The target is the UPF0200 protein MJ1399 from Methanocaldococcus jannaschii.

Target sequence: MLLIGITGMPGAGKSSAYEIAKKYNLPIVSMGDVVRYETKKRGLELTPENVGNTAIKLREEFGNEAIAVACLKYIEENLKDKEIVIVEGIRSLYEVNYFRKHKPLVLIAIHSSPLTRFERLKKRGREDDSANWEVFVERDLRELGFSIGHAIALADFVVVNEKSFEDCLNQLDNILQEILNNLEKYKKYNFIYETLR

Starting nanobody, numbered sequentially along the chain: EVQLVESGGGLVQPGRSLTLSCAASGFTVSRFYMGWYRQAPGKQRELVAAIWGGDTDYADSVKGRFTISRDNAKNSIYLQMNSLRPEDTALYYCAADIDGDPWDKYWGQGTQVTVSS

All structures and binding effects described here are inferred by computation, and none has been observed experimentally.

The variant F32L/Y33F/G100D/K105Y is predicted to be strongly beneficial and becomes the parent, the design on which further replacements are made. In CDR3, G100 and K105 only graze the target, whereas D100 hydrogen-bonds to target S30 and the G32 backbone, and Y105 rests against target P48. In CDR1, L32 still meets target Y18, while F33 gives up a hydrogen bond to the target L46 backbone. The new CDR3 contacts plausibly supply the gain, although the binding orientation also changes.

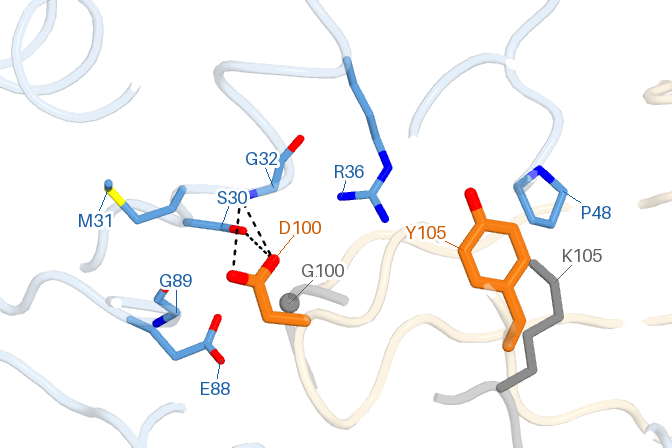
G100D/K105Y near target S30, G32 and P48, with old side chains gray, new ones orange and target residues blue. Only one of the repeated predictions is pictured each time, with dashes for its possible hydrogen bonds; some don't hold up in repeat predictions, and the text doesn't count them.

D55E/D57Y/D100Y/Y106E is predicted to be strongly deleterious. In the parent, CDR2 residues D55 and D57 form salt bridges with target K40, and Y106 lies against target R124. The variant cannot be placed reliably on the target, so lost charge pairing at position 57 and crowding at 100 are only possible explanations.

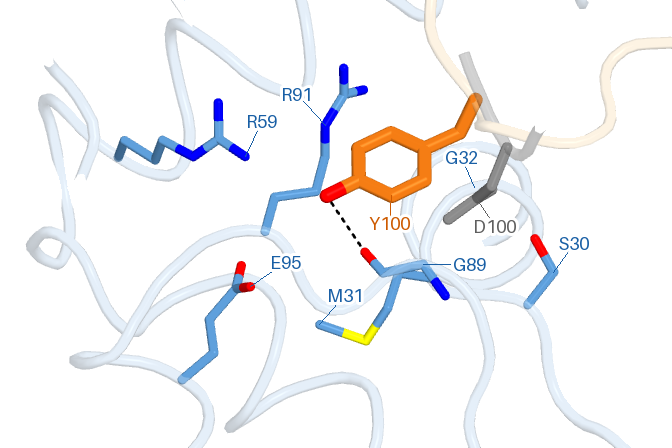
D100Y with target S30, G32, G89 and R91.

The CDR3 pair D99L/D104G is predicted to be neutral and is not retained. The parent's D99 and D104 form salt bridges with target R124 and R139, respectively. Both are lost, but L99 adds contact with target R120 and L121, so nonpolar packing may compensate.

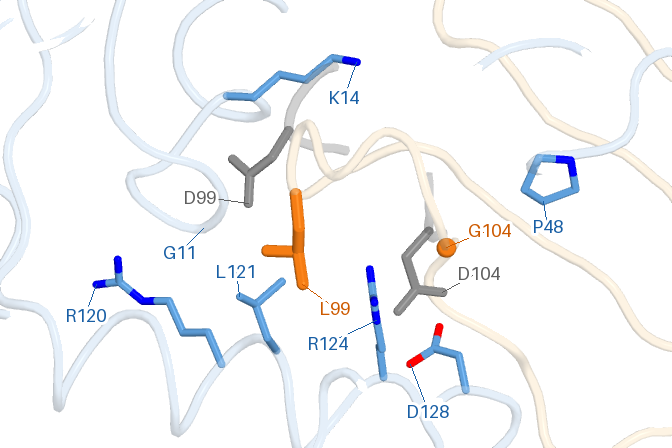
D99L/D104G beside target G11, R120, L121 and R124.

For V29I/P102Y, the predicted effect is neutral, and the parent stands. Neither side chain at CDR1 position 29 makes lasting target contact. Y102 keeps the proline's contacts with target V51 and G52 and extends to G32, A55 and R91. The loss of the salt bridge between binder D57 and target K40 may offset this broader packing.

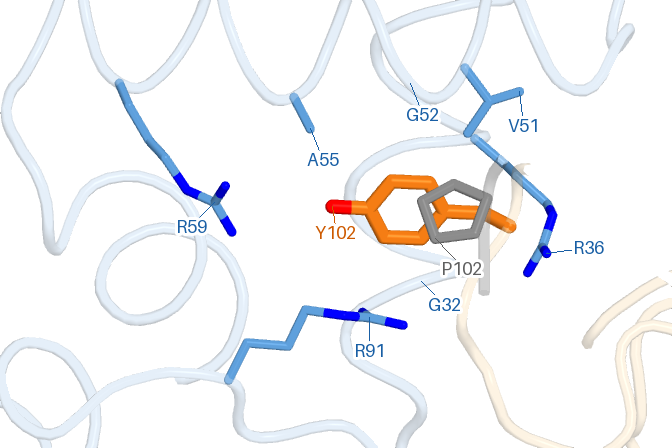
P102Y among target G32, V51, G52, A55 and R91.

L32R/Y105F is predicted to be deleterious. R32 stays against target Y18 and adds a hydrogen bond to the S15 backbone, while F105 still covers target P48. These local contacts do not explain the decline, though others disappear farther away, including that of binder W52 with target Y37.

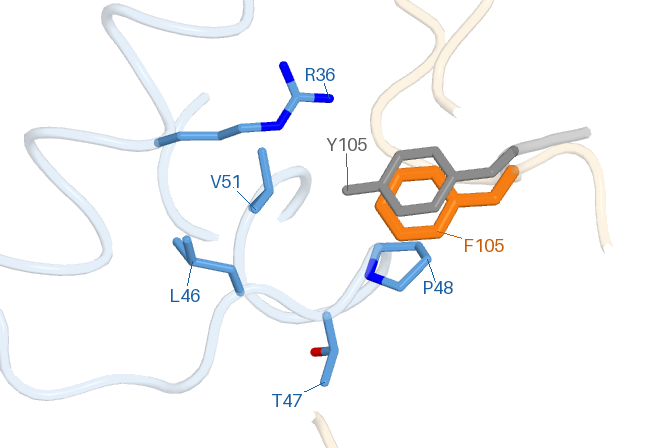
Y105F near target T47, P48 and V51.

Combining R31V/W52M/W103I/D104W is predicted to be deleterious. V31 preserves contact with target Y18, but M52 lacks the tryptophan's contacts with target D33 and K40, and I103 leaves target G52 and I56 for R139. W104 spreads across target P10, L121 and F136 at the expense of the R139 salt bridge. The added nonpolar surface apparently cannot repay these losses.

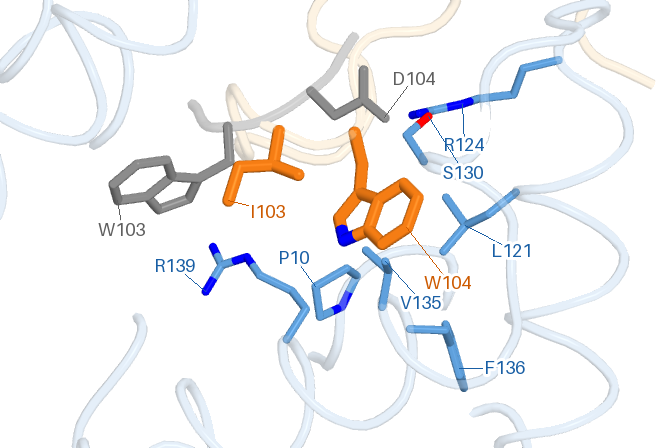
W103I/D104W with target P10, L121, F136 and R139.

The aromatic replacements F33Y/W52Y/P102Y/Y105F are predicted to be neutral and are set aside. Y33 restores the hydrogen bond to the target L46 backbone, and Y102 forms one with target R91. Y52 and F105 keep much of the earlier packing, suggesting that these sites accept other rings. Against the gains, binder D57 again loses its salt bridge to target K40.

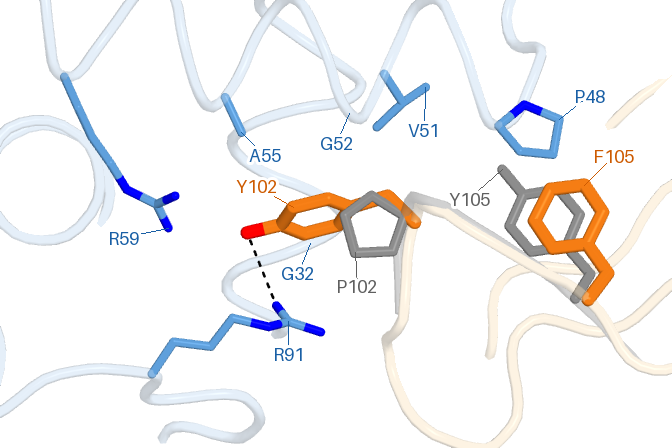
P102Y/Y105F beside target P48, V51, A55 and R91.

V29I/L32I/D100G/P102Y is predicted to be neutral, leaving the parent unchanged. I29 remains off the interface, and I32 meets target Y18 as leucine does. G100 loses the hydrogen bonds to target S30 and G32 but keeps its backbone bond to target R91. Either the aspartate side chain is dispensable, or the wider reach of Y102, which includes target V35 and A55, makes up for it.

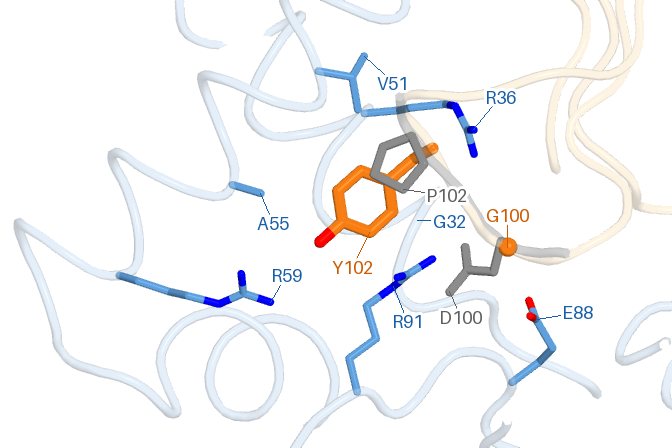
D100G/P102Y near target G32, A55, E88 and R91.

In CDR3, W103N/Y105Q is predicted to be deleterious. N103 exchanges packing against target G52 and I56 for a backbone hydrogen bond to target R139, while Q105 remains beside target P48. Polar amides probably cover these nonpolar surfaces less well than aromatic rings do.

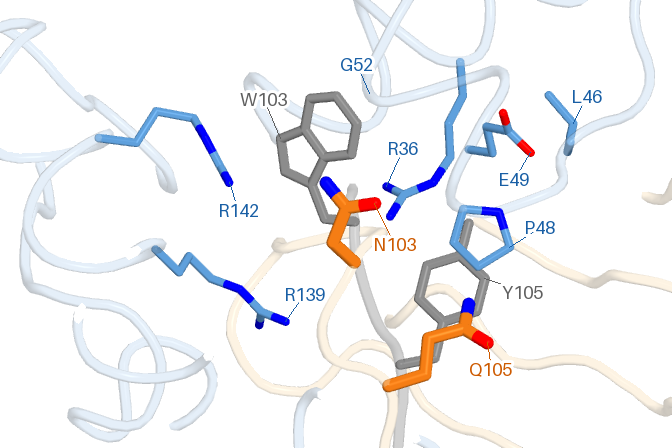
W103N/Y105Q with target P48, G52 and R139.

D100G/Y105K, which restores two starting residues, is predicted to be strongly deleterious. Position 100 loses its side-chain hydrogen bonds, and the nanobody changes orientation, although K105 still touches target P48. This supports the CDR3 pair as a source of the first variant's gain. Because D100G is tolerated in another combination, the ring at 105 may matter more, but neither replacement is tested alone.

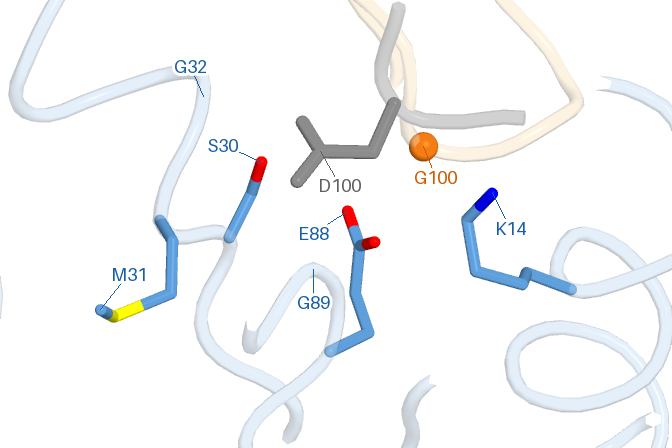
D100G beside target S30, G32, E88 and G89.

The prediction for D57Y/D97E is strongly deleterious. Y57 keeps contact with target L46 but cannot form the aspartate's salt bridge to target K40. In CDR3, E97 still pairs with target R36, through a side chain one methylene longer. Neutral variants also lose the bridge at 57, so the tyrosine's bulk or the glutamate's length probably adds to the cost.

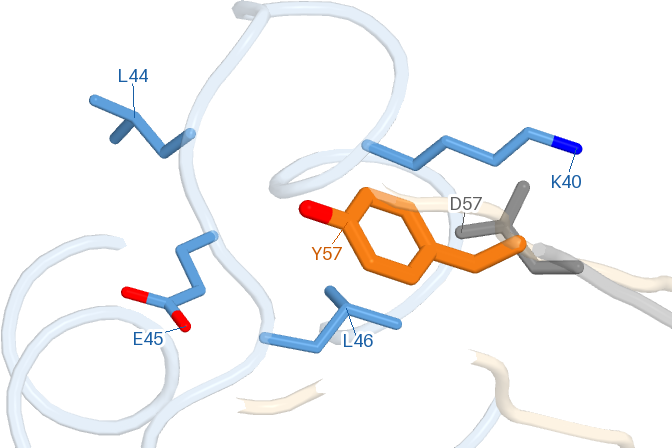
D57Y near target K40, E45 and L46.

W103F/Y105F is predicted to be deleterious, though with some uncertainty. F103 retains the contacts with target G52 and I56, and F105 retains that with target P48, so neither site offers a clear explanation. Elsewhere, binder D57 loses its salt bridge and D99 its packing against target G11.

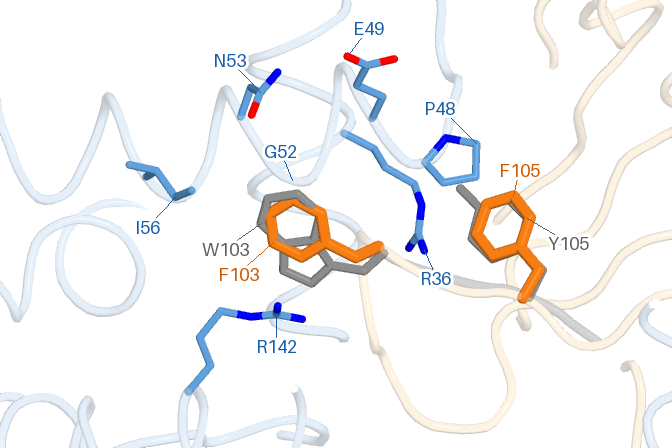
W103F/Y105F with target P48, G52 and I56.

The variant L32K/F33Y/P102Y/W103F is predicted to be deleterious. K32 touches target S15 as well as Y18, and Y33 bonds to the target L46 backbone. CDR3 rearranges: Y102 turns toward target M9, P10 and E143, while F103 takes over the proline's site at target V51 and G52. Meanwhile, binder W52 parts from target Y37 and binder D57 from target K40, which may outweigh the new contacts.

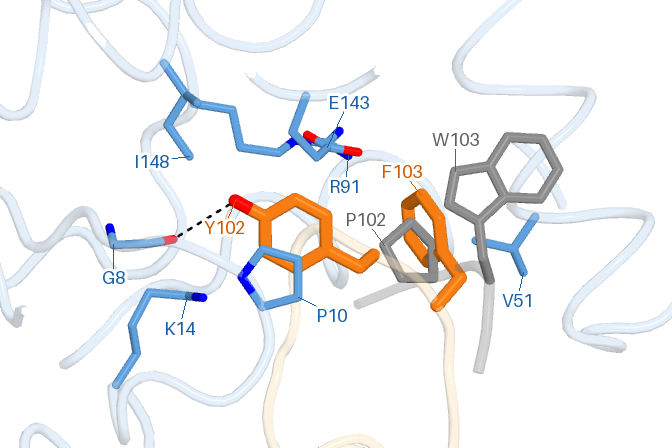
P102Y/W103F among target G8, P10, V51, R91 and E143.

P102Y/W103F, without those CDR1 replacements, is predicted to be slightly beneficial and becomes the parent. Y102 lies against target G32 in place of the proline's V51 and G52, and F103 keeps target G52 but not I56. These sparse contacts do not account for the small gain. Comparison with the preceding variant does show that L32K/F33Y is unfavorable in this background. Since L32R also occurs in a deleterious variant, a long, positively charged side chain at 32 is suspect.

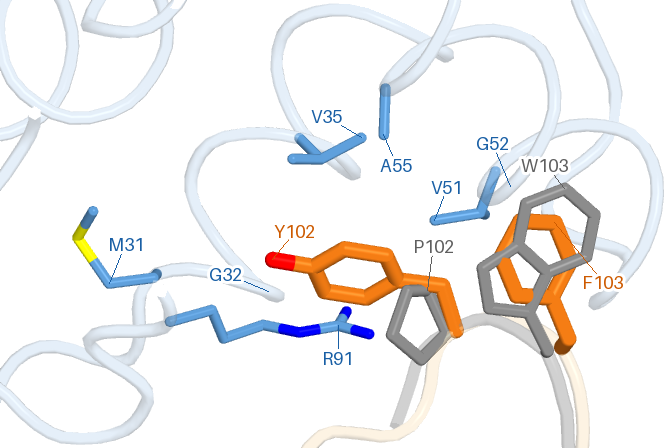
P102Y/W103F beside target G32, V35, V51 and G52.

On this parent, D104W/Y105M is predicted to be deleterious. W104 reaches target P10, L121, V135 and F136 but forfeits the aspartate's salt bridges to target R124 and R139. M105 only brushes target P48, where tyrosine sits firmly. Since D104G occurs in a neutral variant, bulk at 104 or loss of the ring at 105 may matter more than the missing charge.

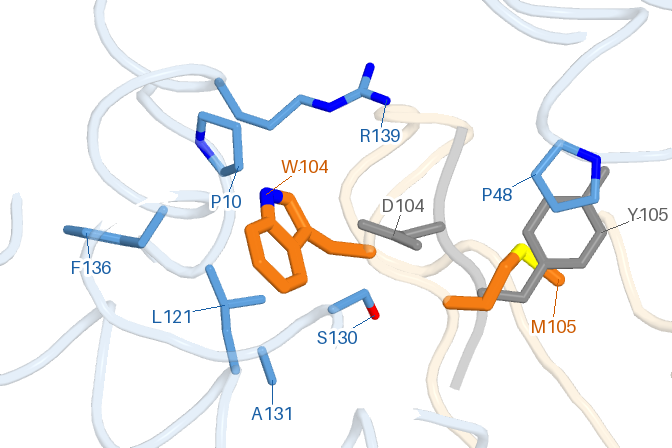
D104W/Y105M with target P10, P48, L121, F136 and R139.

F33Q/W52Q/D97W/D99N is predicted to be strongly deleterious. In the parent, F33 lies against target R36, D97 pairs with that arginine, W52 spans target D33, Y37, K40 and L46, and D99 bonds to the target backbone at G11 and K14. No dependable model of the new complex emerges. Removing two rings and a complementary charge around the target helix bearing R36 is a plausible cause.

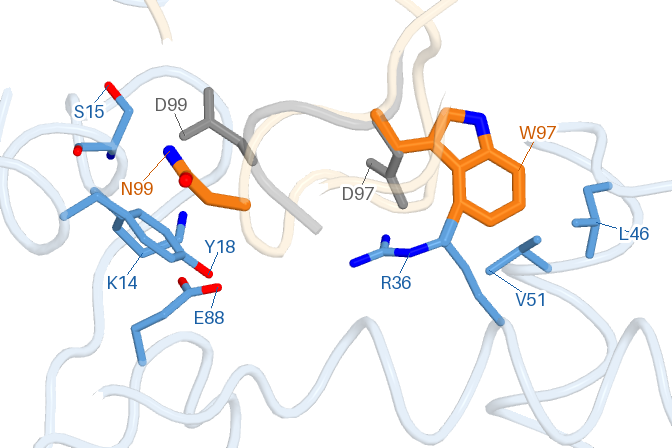
D97W/D99N near target K14, S15 and R36, with the parent superimposed on the variant's pose.

Together, W52F/D100E/Y102R/Y105F are predicted to be deleterious. The nanobody shifts, and the smaller F52 no longer reaches target Y37 or K40, while F105 stays on target P48. E100 gains a salt bridge to target R36 but lies near the acidic D33 as well as E88. Similarly, R102 pairs with target E143 but approaches the basic K14, R91 and R139. On a surface of such mixed charge, neighboring repulsions may cancel the value of a new salt bridge.

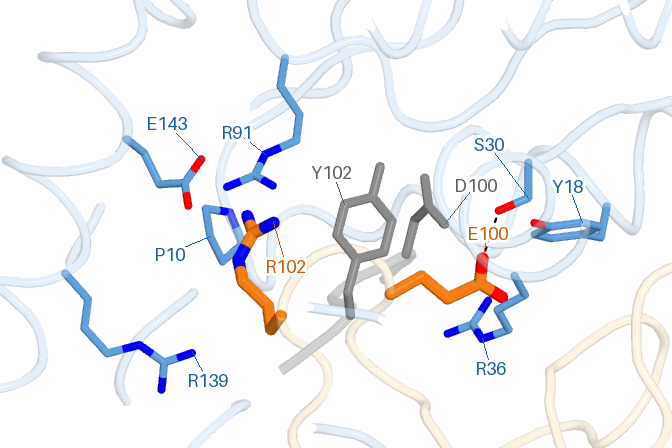
D100E/Y102R among target S30, R36, R91, R139 and E143.

The CDR3 variant D99L/D100L/F103Y/D104W is predicted to be strongly deleterious. Y103 keeps the contact with target G52, and the other new side chains all find packing partners. However, the aspartates' hydrogen bonds to target G11, S30 and G32 vanish, as do their salt bridges to target R124 and R139. Each aspartate is absent from some neutral variant, but exchanging all three for hydrophobic residues probably leaves this polar region poorly matched.

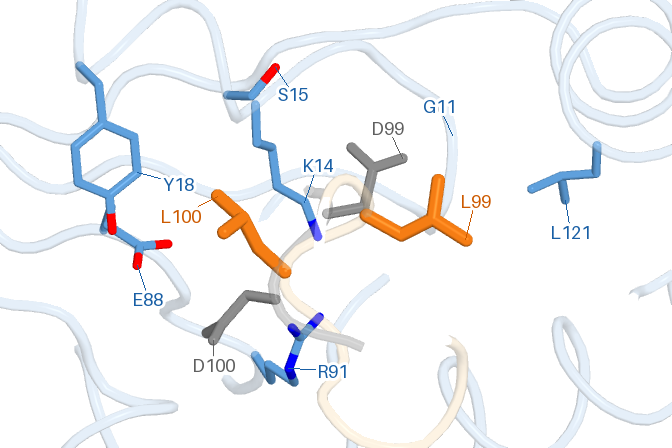
D99L/D100L with target G11, K14, Y18, E88 and L121.

In CDR1, V29I/L32S is predicted to be beneficial, and both replacements are kept. Position 29 stays off the interface, and S32 gives up the leucine's contact with target Y18, so direct contacts do not explain the gain. The nanobody reorients, with its T28 leaving target E19 and its framework residue E1 engaging target E119, K122 and R124. V29I otherwise appears in neutral variants, which hints that the smaller residue at 32 permits this movement, but its effect is not isolated.

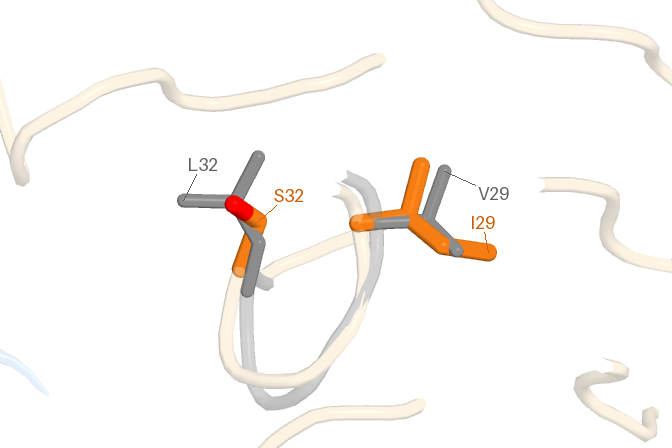
V29I/L32S with the parent superimposed on the variant's pose and no target residue close enough to draw.

This variant is the best design overall. It carries V29I/F32S/Y33F/G100D/P102Y/W103F/K105Y, which together are predicted to be strongly beneficial relative to the starting nanobody.

Final sequence: EVQLVESGGGLVQPGRSLTLSCAASGFTISRSFMGWYRQAPGKQRELVAAIWGGDTDYADSVKGRFTISRDNAKNSIYLQMNSLRPEDTALYYCAADIDDDYFDYYWGQGTQVTVSS

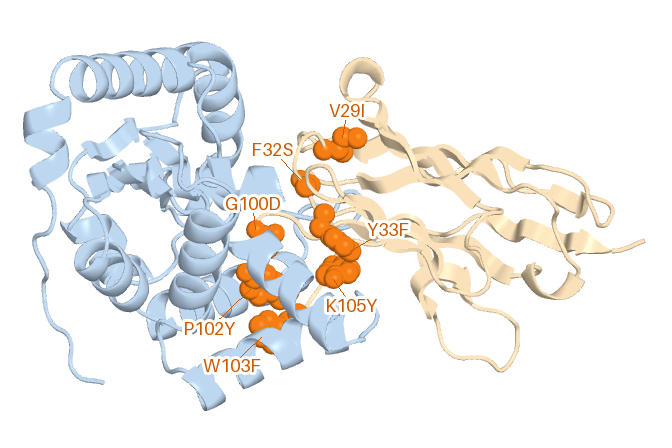
The whole final complex, with the target pale blue, the binder pale orange and side chains that differ from the start as orange spheres.

For this target, the predictions favor aromatic packing combined with well-placed acidic residues. Binder F33 and W52 cover the surface around target R36 and L46, while D57 pairs with target K40, and D97 and D100 pair with target R36 in the final model. Rings are also favored in CDR3, with Y102 against target G32, V35, V51 and A55, F103 against target G52 and I56, and Y105 against target P48. The acidic stretch of that loop supplies further polar contacts, D99 with the target G11 backbone and D101 with target R139 and R142. A small serine at 32, together with I29, accompanies an orientation in which the binder's N terminus and Y106 engage the target segment from E119 to R124.

Most replacements are tested in groups, so the cautions are inferences. The predictions disfavor nonaromatic residues at binder positions 52, 103 and 105, tyrosine at 57, larger residues at 97 or 100, long basic side chains at 32 or 102, and tryptophan at 104. They also argue against trading several CDR3 aspartates for hydrophobic bulk, even when the new side chains find surface to pack against.